# Fitting a minibinder to a bacterial acetyltransferase

A tryptophan on a β-strand sits in the middle of our site, on a bacterial acetyltransferase of the GNAT family. Our binder has 64 residues, forming a short strand and two helices. Every structure here, and every gain, loss or tie in binding, is computed rather than measured.

Target sequence: MALIEAGTPVGILAHAEGRTVGWCSVAPRETYRKLSRQQDDTEAGIWSIVCFYVPKASRGSGLASALLDAAIDHAFANGARTIEAYPVDKASPSYRFMGFRNMFVARGFHEIGMAGSRRHVMRLER

Starting binder: QPIDFTSTSQPYREDRDFAEEVVREIVKELEKEEDDDDDDDDKRFLRYVLRLFRRRVRRALANQ

Computed backbone of the complex, before any changes:
């Protein structure tokens, strides 16, 4: 069986004090096939940030914000021209691991629409 | 306490168990959500992302 080449990452991991303390899923948008509305060939260099995980014991320490900043840096360092994200409202009782709209607004993302009833579609261009 | 960030294409050994935890915990949270038309699509999408993450960590470790 051939091993799948690991050249396209699907995110970043955070480590502190010898432990894994967080993950953010960030990769070229085509990695997440269901996010593409139509094969928009004119928008090369789009990367998506889609999910965050921080263990309960590490929450409240600013780690989710640090993951977001690292994910943005990672995407641009690897050729992104546009970063797209799909966060929920901070008040949402559900799907909070997708991130909160206000975190992305604070980093200069602008809203371009909705994905379903609860996720905002947001972009940051370079 | 500095935070070290790595790509999922260059994981540490402990990231295998961490990826299993992530899948388990997020799936558990998804099972608590009330269903509606958007929930089915969102749940299916997130399960796909989680499987992709776990597979990439496992395969990157196998390549080391």
């Amino acid at each position: 069986m051939a091993l799948i080449e690991a050249g396209t990452p699907v995110g970043i991991l955070a480590h502190a004090e010898g432990r894994t303390v967080g993950w953010c899923s960030v990769a070229p948008r085509e990695t997440y096939r269901k996010l593409s509305r139509q094969q928009d060939d004119t928008e090369a260099g789009i990367w998506s940030i889609v999910c965050f995980y921080v263990p309960k014991a590490s929450r409240g320490s600013g780690l989710a914000s640090a993951l977001l900043d690292a994910a943005i840096d990672h995407a641009f360092a690897n050729g992104a021209r546009t970063i797209e994200a799909y966060p929920v409202d901070k008040a949402s009782p559900s799907y909070r691991f997708m991130g909160f709209r206000n975190m992305f607004v604070a980093r200069g993302f602008h809203e371009i629409g909705m994905a379903g009833s609860r996720r905002h579609v947001m972009r940051l261009e370079r | 306490q500095p935070i070290d960030f790595t790509s999922t294409s260059q994981p540490y050994r402990e990231d295998r168990d961490f990826a299993e935890e992530v899948v388990r915990e997020i799936v558990k949270e998804l099972e608590k959500e009330e269903d509606d038309d958007d929930d089915d699509d969102d749940k299916r999408f997130l399960r796909y992302v989680l499987r992709l993450f776990r597979r990439r960590v496992r395969r990157a470790l196998a390549n080391q």

That tryptophan is the target's Trp23, and both binder helices lean on it. The binder's strand pairs with the target strand carrying Leu13 and His15. Each trial makes one or more swaps in the baseline, our best binder so far.

## Trial 1: Asp4Arg

Asp4, in the binder's strand, pairs backbone to backbone with target His15. Can we order Asp4Arg without worrying about losing binding?

Prediction: Yes, binding should hold steady. Arginine keeps the backbone pairing, which probably matters more here than charge. The baseline stays.

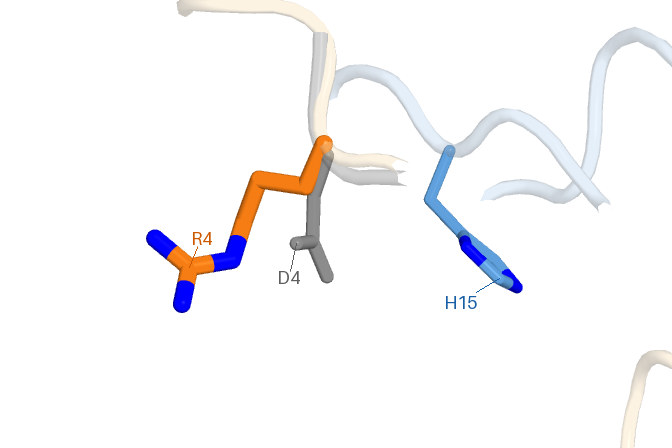
Asp4Arg beside target His15, with the old side chain in gray, the new one in orange and target residues in blue. Only one of the repeated predictions is pictured each time, with dashes for its possible hydrogen bonds; the text counts only contacts that most of the models share.

## Trial 2: Glu14Pro + Glu33Ala + Asp39Met + Phe53Tyr

Glu14, in the binder's first helix, grazes the target, and loop residue Glu33 rests on target Ser94 and Tyr95. In the second helix, Asp39 bonds to target Tyr95 and Arg118, while Phe53 covers target Leu13 and Trp23. Does this combination compromise binding?

Prediction: Yes, modelled binding is compromised. Tyr53 keeps the ring's contacts, but Pro14, Ala33 and Met39 touch little or nothing, and binder Asp15 loses its hydrogen bonds. Lost polar contacts or a proline-strained helix could be responsible, though no swap is isolated. We keep none.

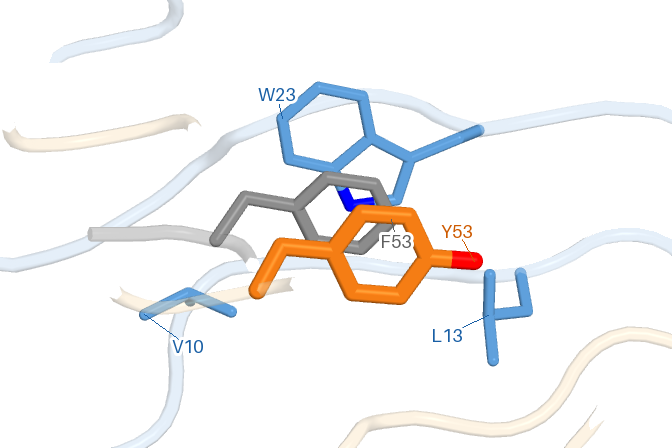
Phe53Tyr with target Val10, Leu13 and Trp23.

## Trial 3: Asp4Tyr

Binder Asp4 holds target His15 through its backbone. How does binding shift, if at all, with Asp4Tyr?

Prediction: It isn't expected to shift. Tyrosine keeps the pairing and lies against His15, while binder Ile3 slips off target Ala14. The changes may cancel, and Asp4 stays.

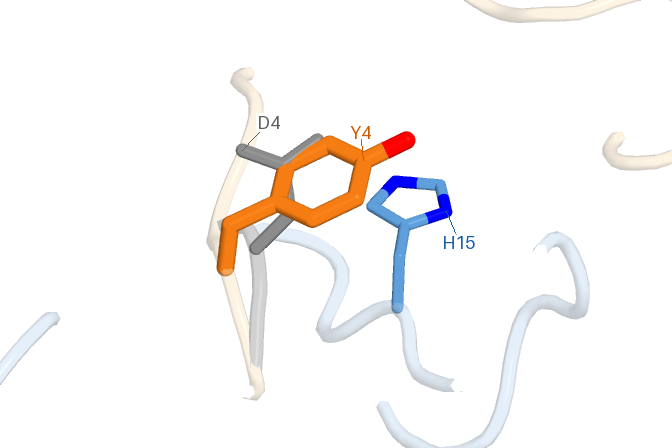
Asp4Tyr beside target His15.

## Trial 4: Asp38Glu

Asp38, early in the binder's second helix, touches target Gly116 and hydrogen-bonds to target Ser117. How would you characterise the outcome of Asp38Glu?

Prediction: Essentially unchanged binding. The longer acid reaches the same partners, so it seems to add little, and binder Asp42 loses its salt bridge to target Arg118. We retain Asp38.

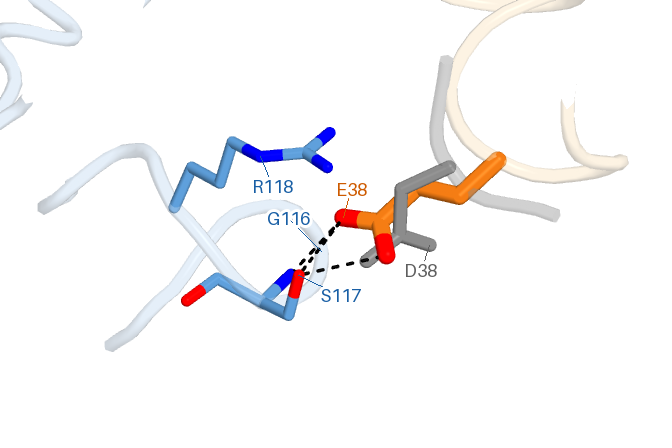
Asp38Glu with target Gly116, Ser117 and Arg118.

## Trial 5: Asp15Ser

Asp15, in the binder's first helix, presses against target Leu13 and hydrogen-bonds to target His15 and Thr20. How would you rate Asp15Ser?

Prediction: Beneficial, most likely. Serine keeps the bond to Thr20, and target His15 now bonds to binder Thr6. A small, neutral hydroxyl may fit better than a charge that must shed water beside a leucine. Ser15 joins the baseline.

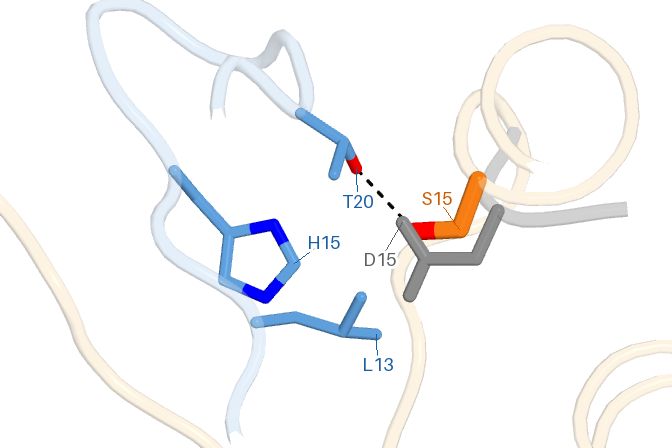
Asp15Ser with target Leu13, His15 and Thr20.

## Trial 6: Phe53Asn

Binder Phe53 lays its ring on target Leu13 and Trp23. Can we order Phe53Asn without risking binding?

Prediction: No, binding likely drops sharply. The variant cannot be placed reliably on the target, so we have no new contacts to read. A small polar amide presumably fails to cover this hydrophobic patch, which even tyrosine still reaches. Phe53 stays.

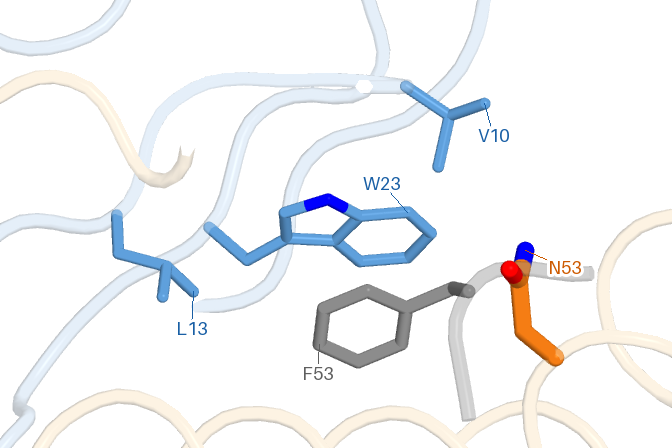
Phe53Asn, superimposed on the earlier design's pose, with target Val10, Leu13 and Trp23.

## Trial 7: Glu14Ser

Glu14, near the start of the binder's first helix, only brushes target Gly18 and Thr20. Does Glu14Ser compromise binding?

Prediction: It doesn't; it should strengthen it. Serine hydrogen-bonds to both the backbone and side chain of Thr20. Its short reach apparently suits this close approach better than a long, flexible glutamate. We carry Ser14 forward.

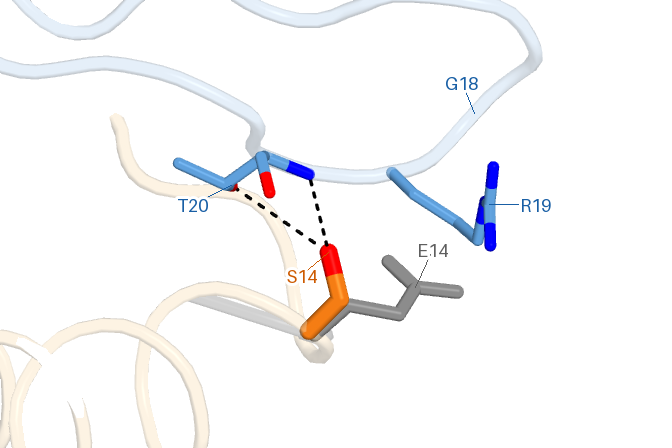
Glu14Ser with target Gly18, Arg19 and Thr20.

## Trial 8: Ile26Gly + Glu33Leu + Asp42Glu + Leu46Pro

Ile26, in the binder's first helix, meets target Tyr53 and Phe97, and binder Glu33 touches target Ser94. In the second helix, Asp42 pairs with target Arg119, and Leu46 nestles against target Tyr95, Phe97 and Met98. Which way, if any, does binding shift?

Prediction: It shifts steeply downward, and no trustworthy bound arrangement emerges. Glycine and proline remove hydrophobic bulk and tend to destabilise helices, making them plausible but unproven causes. The baseline stands.

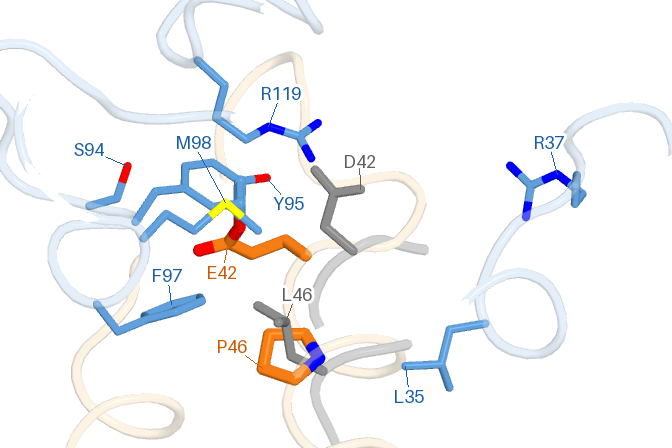
Asp42Glu + Leu46Pro with target residues including Tyr95, Phe97, Met98 and Arg119.

## Trial 9: Arg56Gln

Arg56, late in the binder's second helix, touches target Gly7 and Val10 and bonds to the backbone of target Thr8. How would you characterise Arg56Gln?

Prediction: Binding about the same. Glutamine bonds to the backbones of target Thr8 and Val10 and rests on target Pro9. A neutral amide seems to serve as well as a charge. The swap is not adopted on this result.

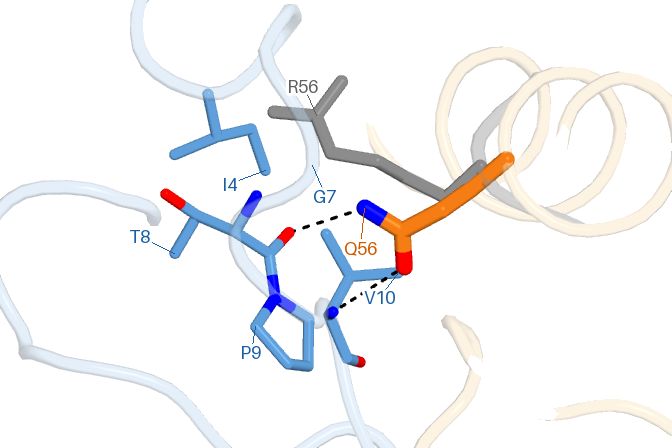
Arg56Gln with target Ile4, Gly7, Thr8, Pro9 and Val10.

## Trial 10: Gln1Asn + Ser7Asp + Tyr48Asn + Arg56Gln

The binder's terminal Gln1 touches target Glu17, and its strand residue Ser7 touches target Pro9. In its second helix, Tyr48 hardly reaches target Thr31, while Arg56 holds the target loop around Thr8. How would you rate these swaps together?

Prediction: Most likely beneficial. Asn48 contacts target Leu35 and bonds to its backbone, and binder Leu52 also settles against Leu35. Asn1 largely releases Glu17, Asp7 stays on Pro9, and Gln56 repeats its bonds from trial 9.

Since Arg56Gln alone is neutral, the new hold on Leu35 is a tempting explanation, but the credit belongs to the group. All four swaps enter the baseline.

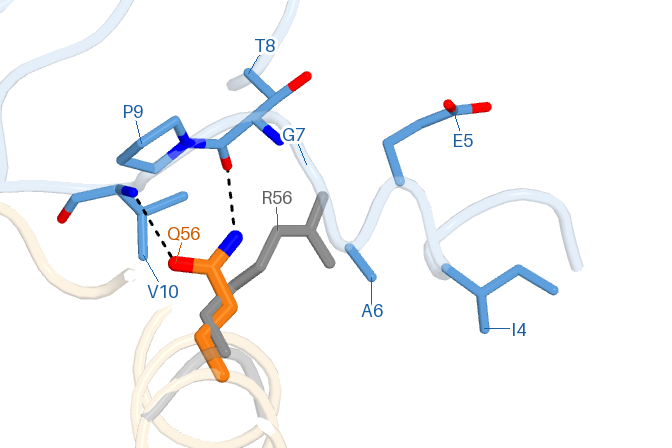
Arg56Gln with the target stretch from Ile4 to Val10.

## Trial 11: Asp4Arg

In this baseline, binder Asp4 both pairs with and leans on target His15. Can we order Asp4Arg here without losing binding?

Prediction: Yes, binding should hold. Arginine gives up the packing but preserves the backbone bond, again suggesting that strand pairing is this position's main job. We keep Asp4.

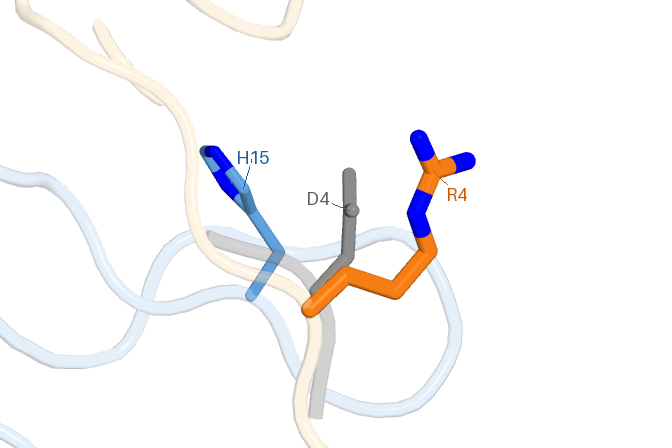
Asp4Arg next to target His15.

## Trial 12: Asp38Glu

Binder Asp38 now makes no lasting contact with the target. Does Asp38Glu compromise binding?

Prediction: No, binding should remain intact. Glutamate finds no stable partner either, which probably explains the tie. The baseline is unchanged.

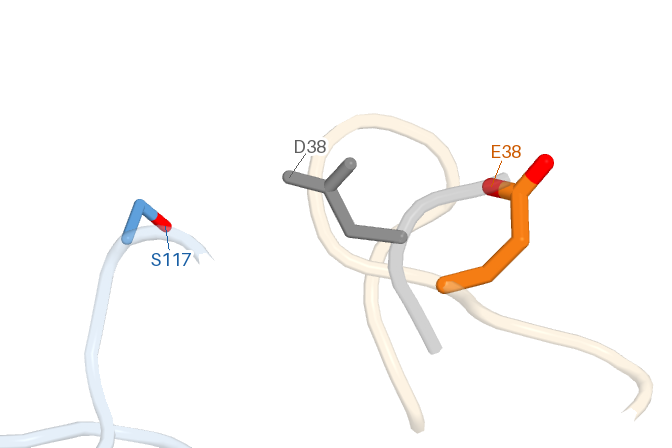
Asp38Glu near target Ser117.

## Trial 13: Asp42Glu

Binder Asp42 touches target Tyr95 and forms a salt bridge with target Arg119. How, if at all, does Asp42Glu shift binding?

Prediction: It doesn't shift appreciably. Glutamate keeps those contacts and also lies along Arg119, whose flexible side chain can apparently meet an acid of either length. Asp42 stays.

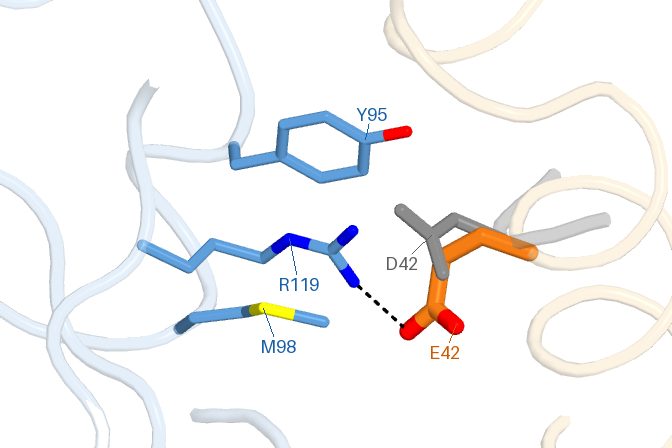
Asp42Glu with target Tyr95, Met98 and Arg119.

## Trial 14: Asp41Lys

Asp41, in the binder's second helix, has no consistent partner on the target. How would you characterise the outcome of Asp41Lys?

Prediction: Unchanged binding, near enough. Lysine also stays clear of the target, so the charge reversal probably goes unfelt despite small rearrangements elsewhere. We leave Asp41 in place.

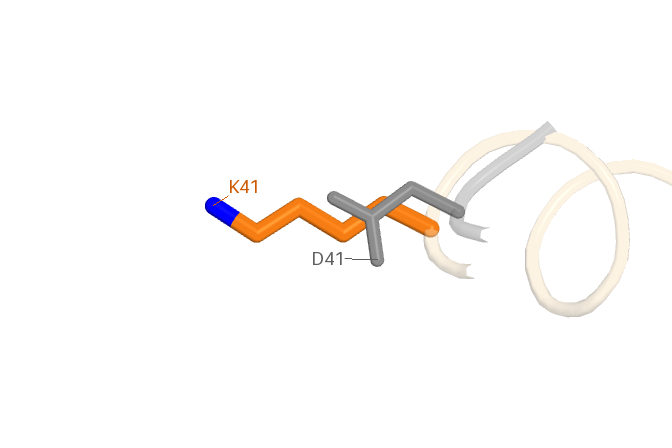
Asp41Lys, with no target residue near enough to draw.

## Trial 15: Tyr12Lys

Tyr12, in the loop after the binder's strand, rests on target His15 and Gly18. How would you rate Tyr12Lys?

Prediction: Neutral, most likely. Lysine reaches His15 but not Gly18, and binder Ser14 and Ser15 lose some contact with target Thr20. The contacts don't explain why this costs so little. Tyr12 stays.

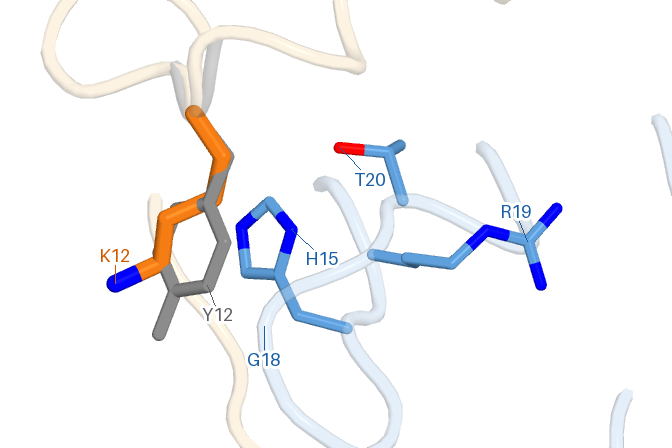
Tyr12Lys with target His15, Gly18, Arg19 and Thr20.

## Trial 16: Leu50Ile

Leu50, in the binder's second helix, sits against target Trp23. Can we order Leu50Ile without worrying about binding?

Prediction: Yes, binding should stay level. Isoleucine also meets Trp23, which seems to accept either shape of hydrophobic side chain. We retain Leu50.

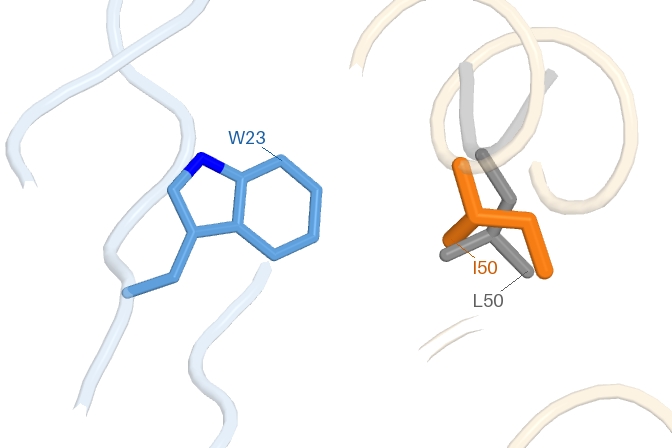
Leu50Ile beside target Trp23.

## Trial 17: Ile3Asn

Ile3, just before the binder's strand, contacts target Ala14. Does Ile3Asn compromise binding?

Prediction: Yes, computed binding is badly compromised. Asparagine finds no stable contact and the binder moves on the target. Binder Asp4 loses its pairing with target His15, and binder Phe5 leaves Ala14. Ile3 may be a hydrophobic pin holding down this end of the strand, and it stays.

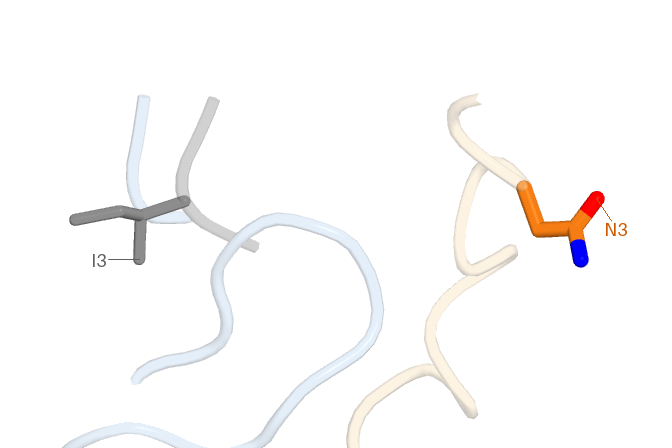
Ile3Asn, with the old binder superimposed on the new pose and no target residue near enough to draw.

## Trial 18: Arg55Glu

Arg55, late in the binder's second helix, lies against target Ile4. Does binding shift with Arg55Glu, and if so, how?

Prediction: No real shift is expected. Glutamate also touches Ile4, suggesting that this contact uses the side chain's carbons rather than its charge. The baseline stands.

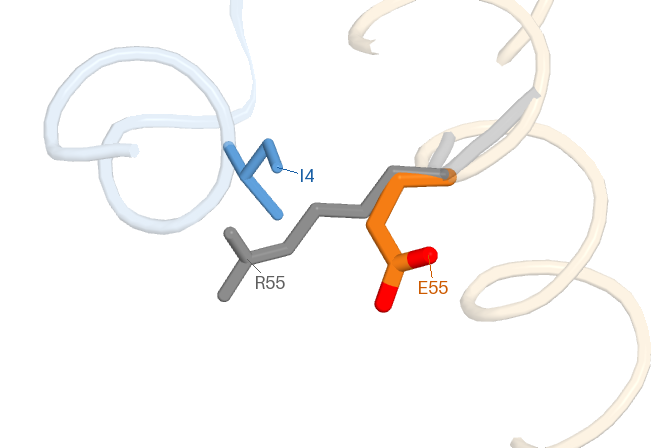
Arg55Glu beside target Ile4.

## What does this target want from a binder?

The best design comes from trial 10 and is predicted to bind far better than the start. It carries Gln1Asn + Ser7Asp + Glu14Ser + Asp15Ser + Tyr48Asn + Arg56Gln.

Final binder: NPIDFTDTSQPYRSSRDFAEEVVREIVKELEKEEDDDDDDDDKRFLRNVLRLFRRQVRRALANQ

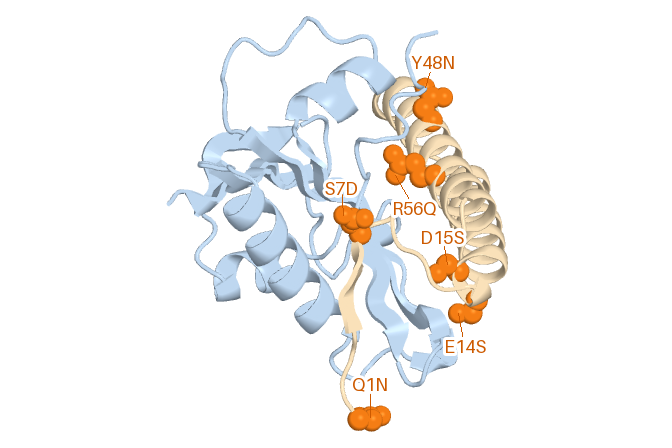
The final complex, with the target in pale blue, the binder in pale orange and side chains that differ from the start as orange spheres.

The predictions favor hydrophobic cover around target Trp23, with phenylalanine at binder position 53 and leucine or isoleucine at 50. Binder Phe18, Val22 and Val49 complete that patch, though they are untested. Binder Ile26 and Leu46 extend it to target Phe97 and look worth keeping, on the evidence of a combined trial. The strand appears to need a hydrophobic anchor at binder position 3 and intact backbone pairing.

At the rim, the predictions favor short, neutral hydrogen bonders: serines at binder positions 14 and 15, facing target Thr20, and possibly asparagine at 48. Either acid serves at binder position 42, while 4, 12, 38, 41, 55 and 56 tolerate the swaps tried.

They argue against putting a small polar residue in place of binder Ile3 or Phe53 and, less certainly, against proline or glycine in the helices.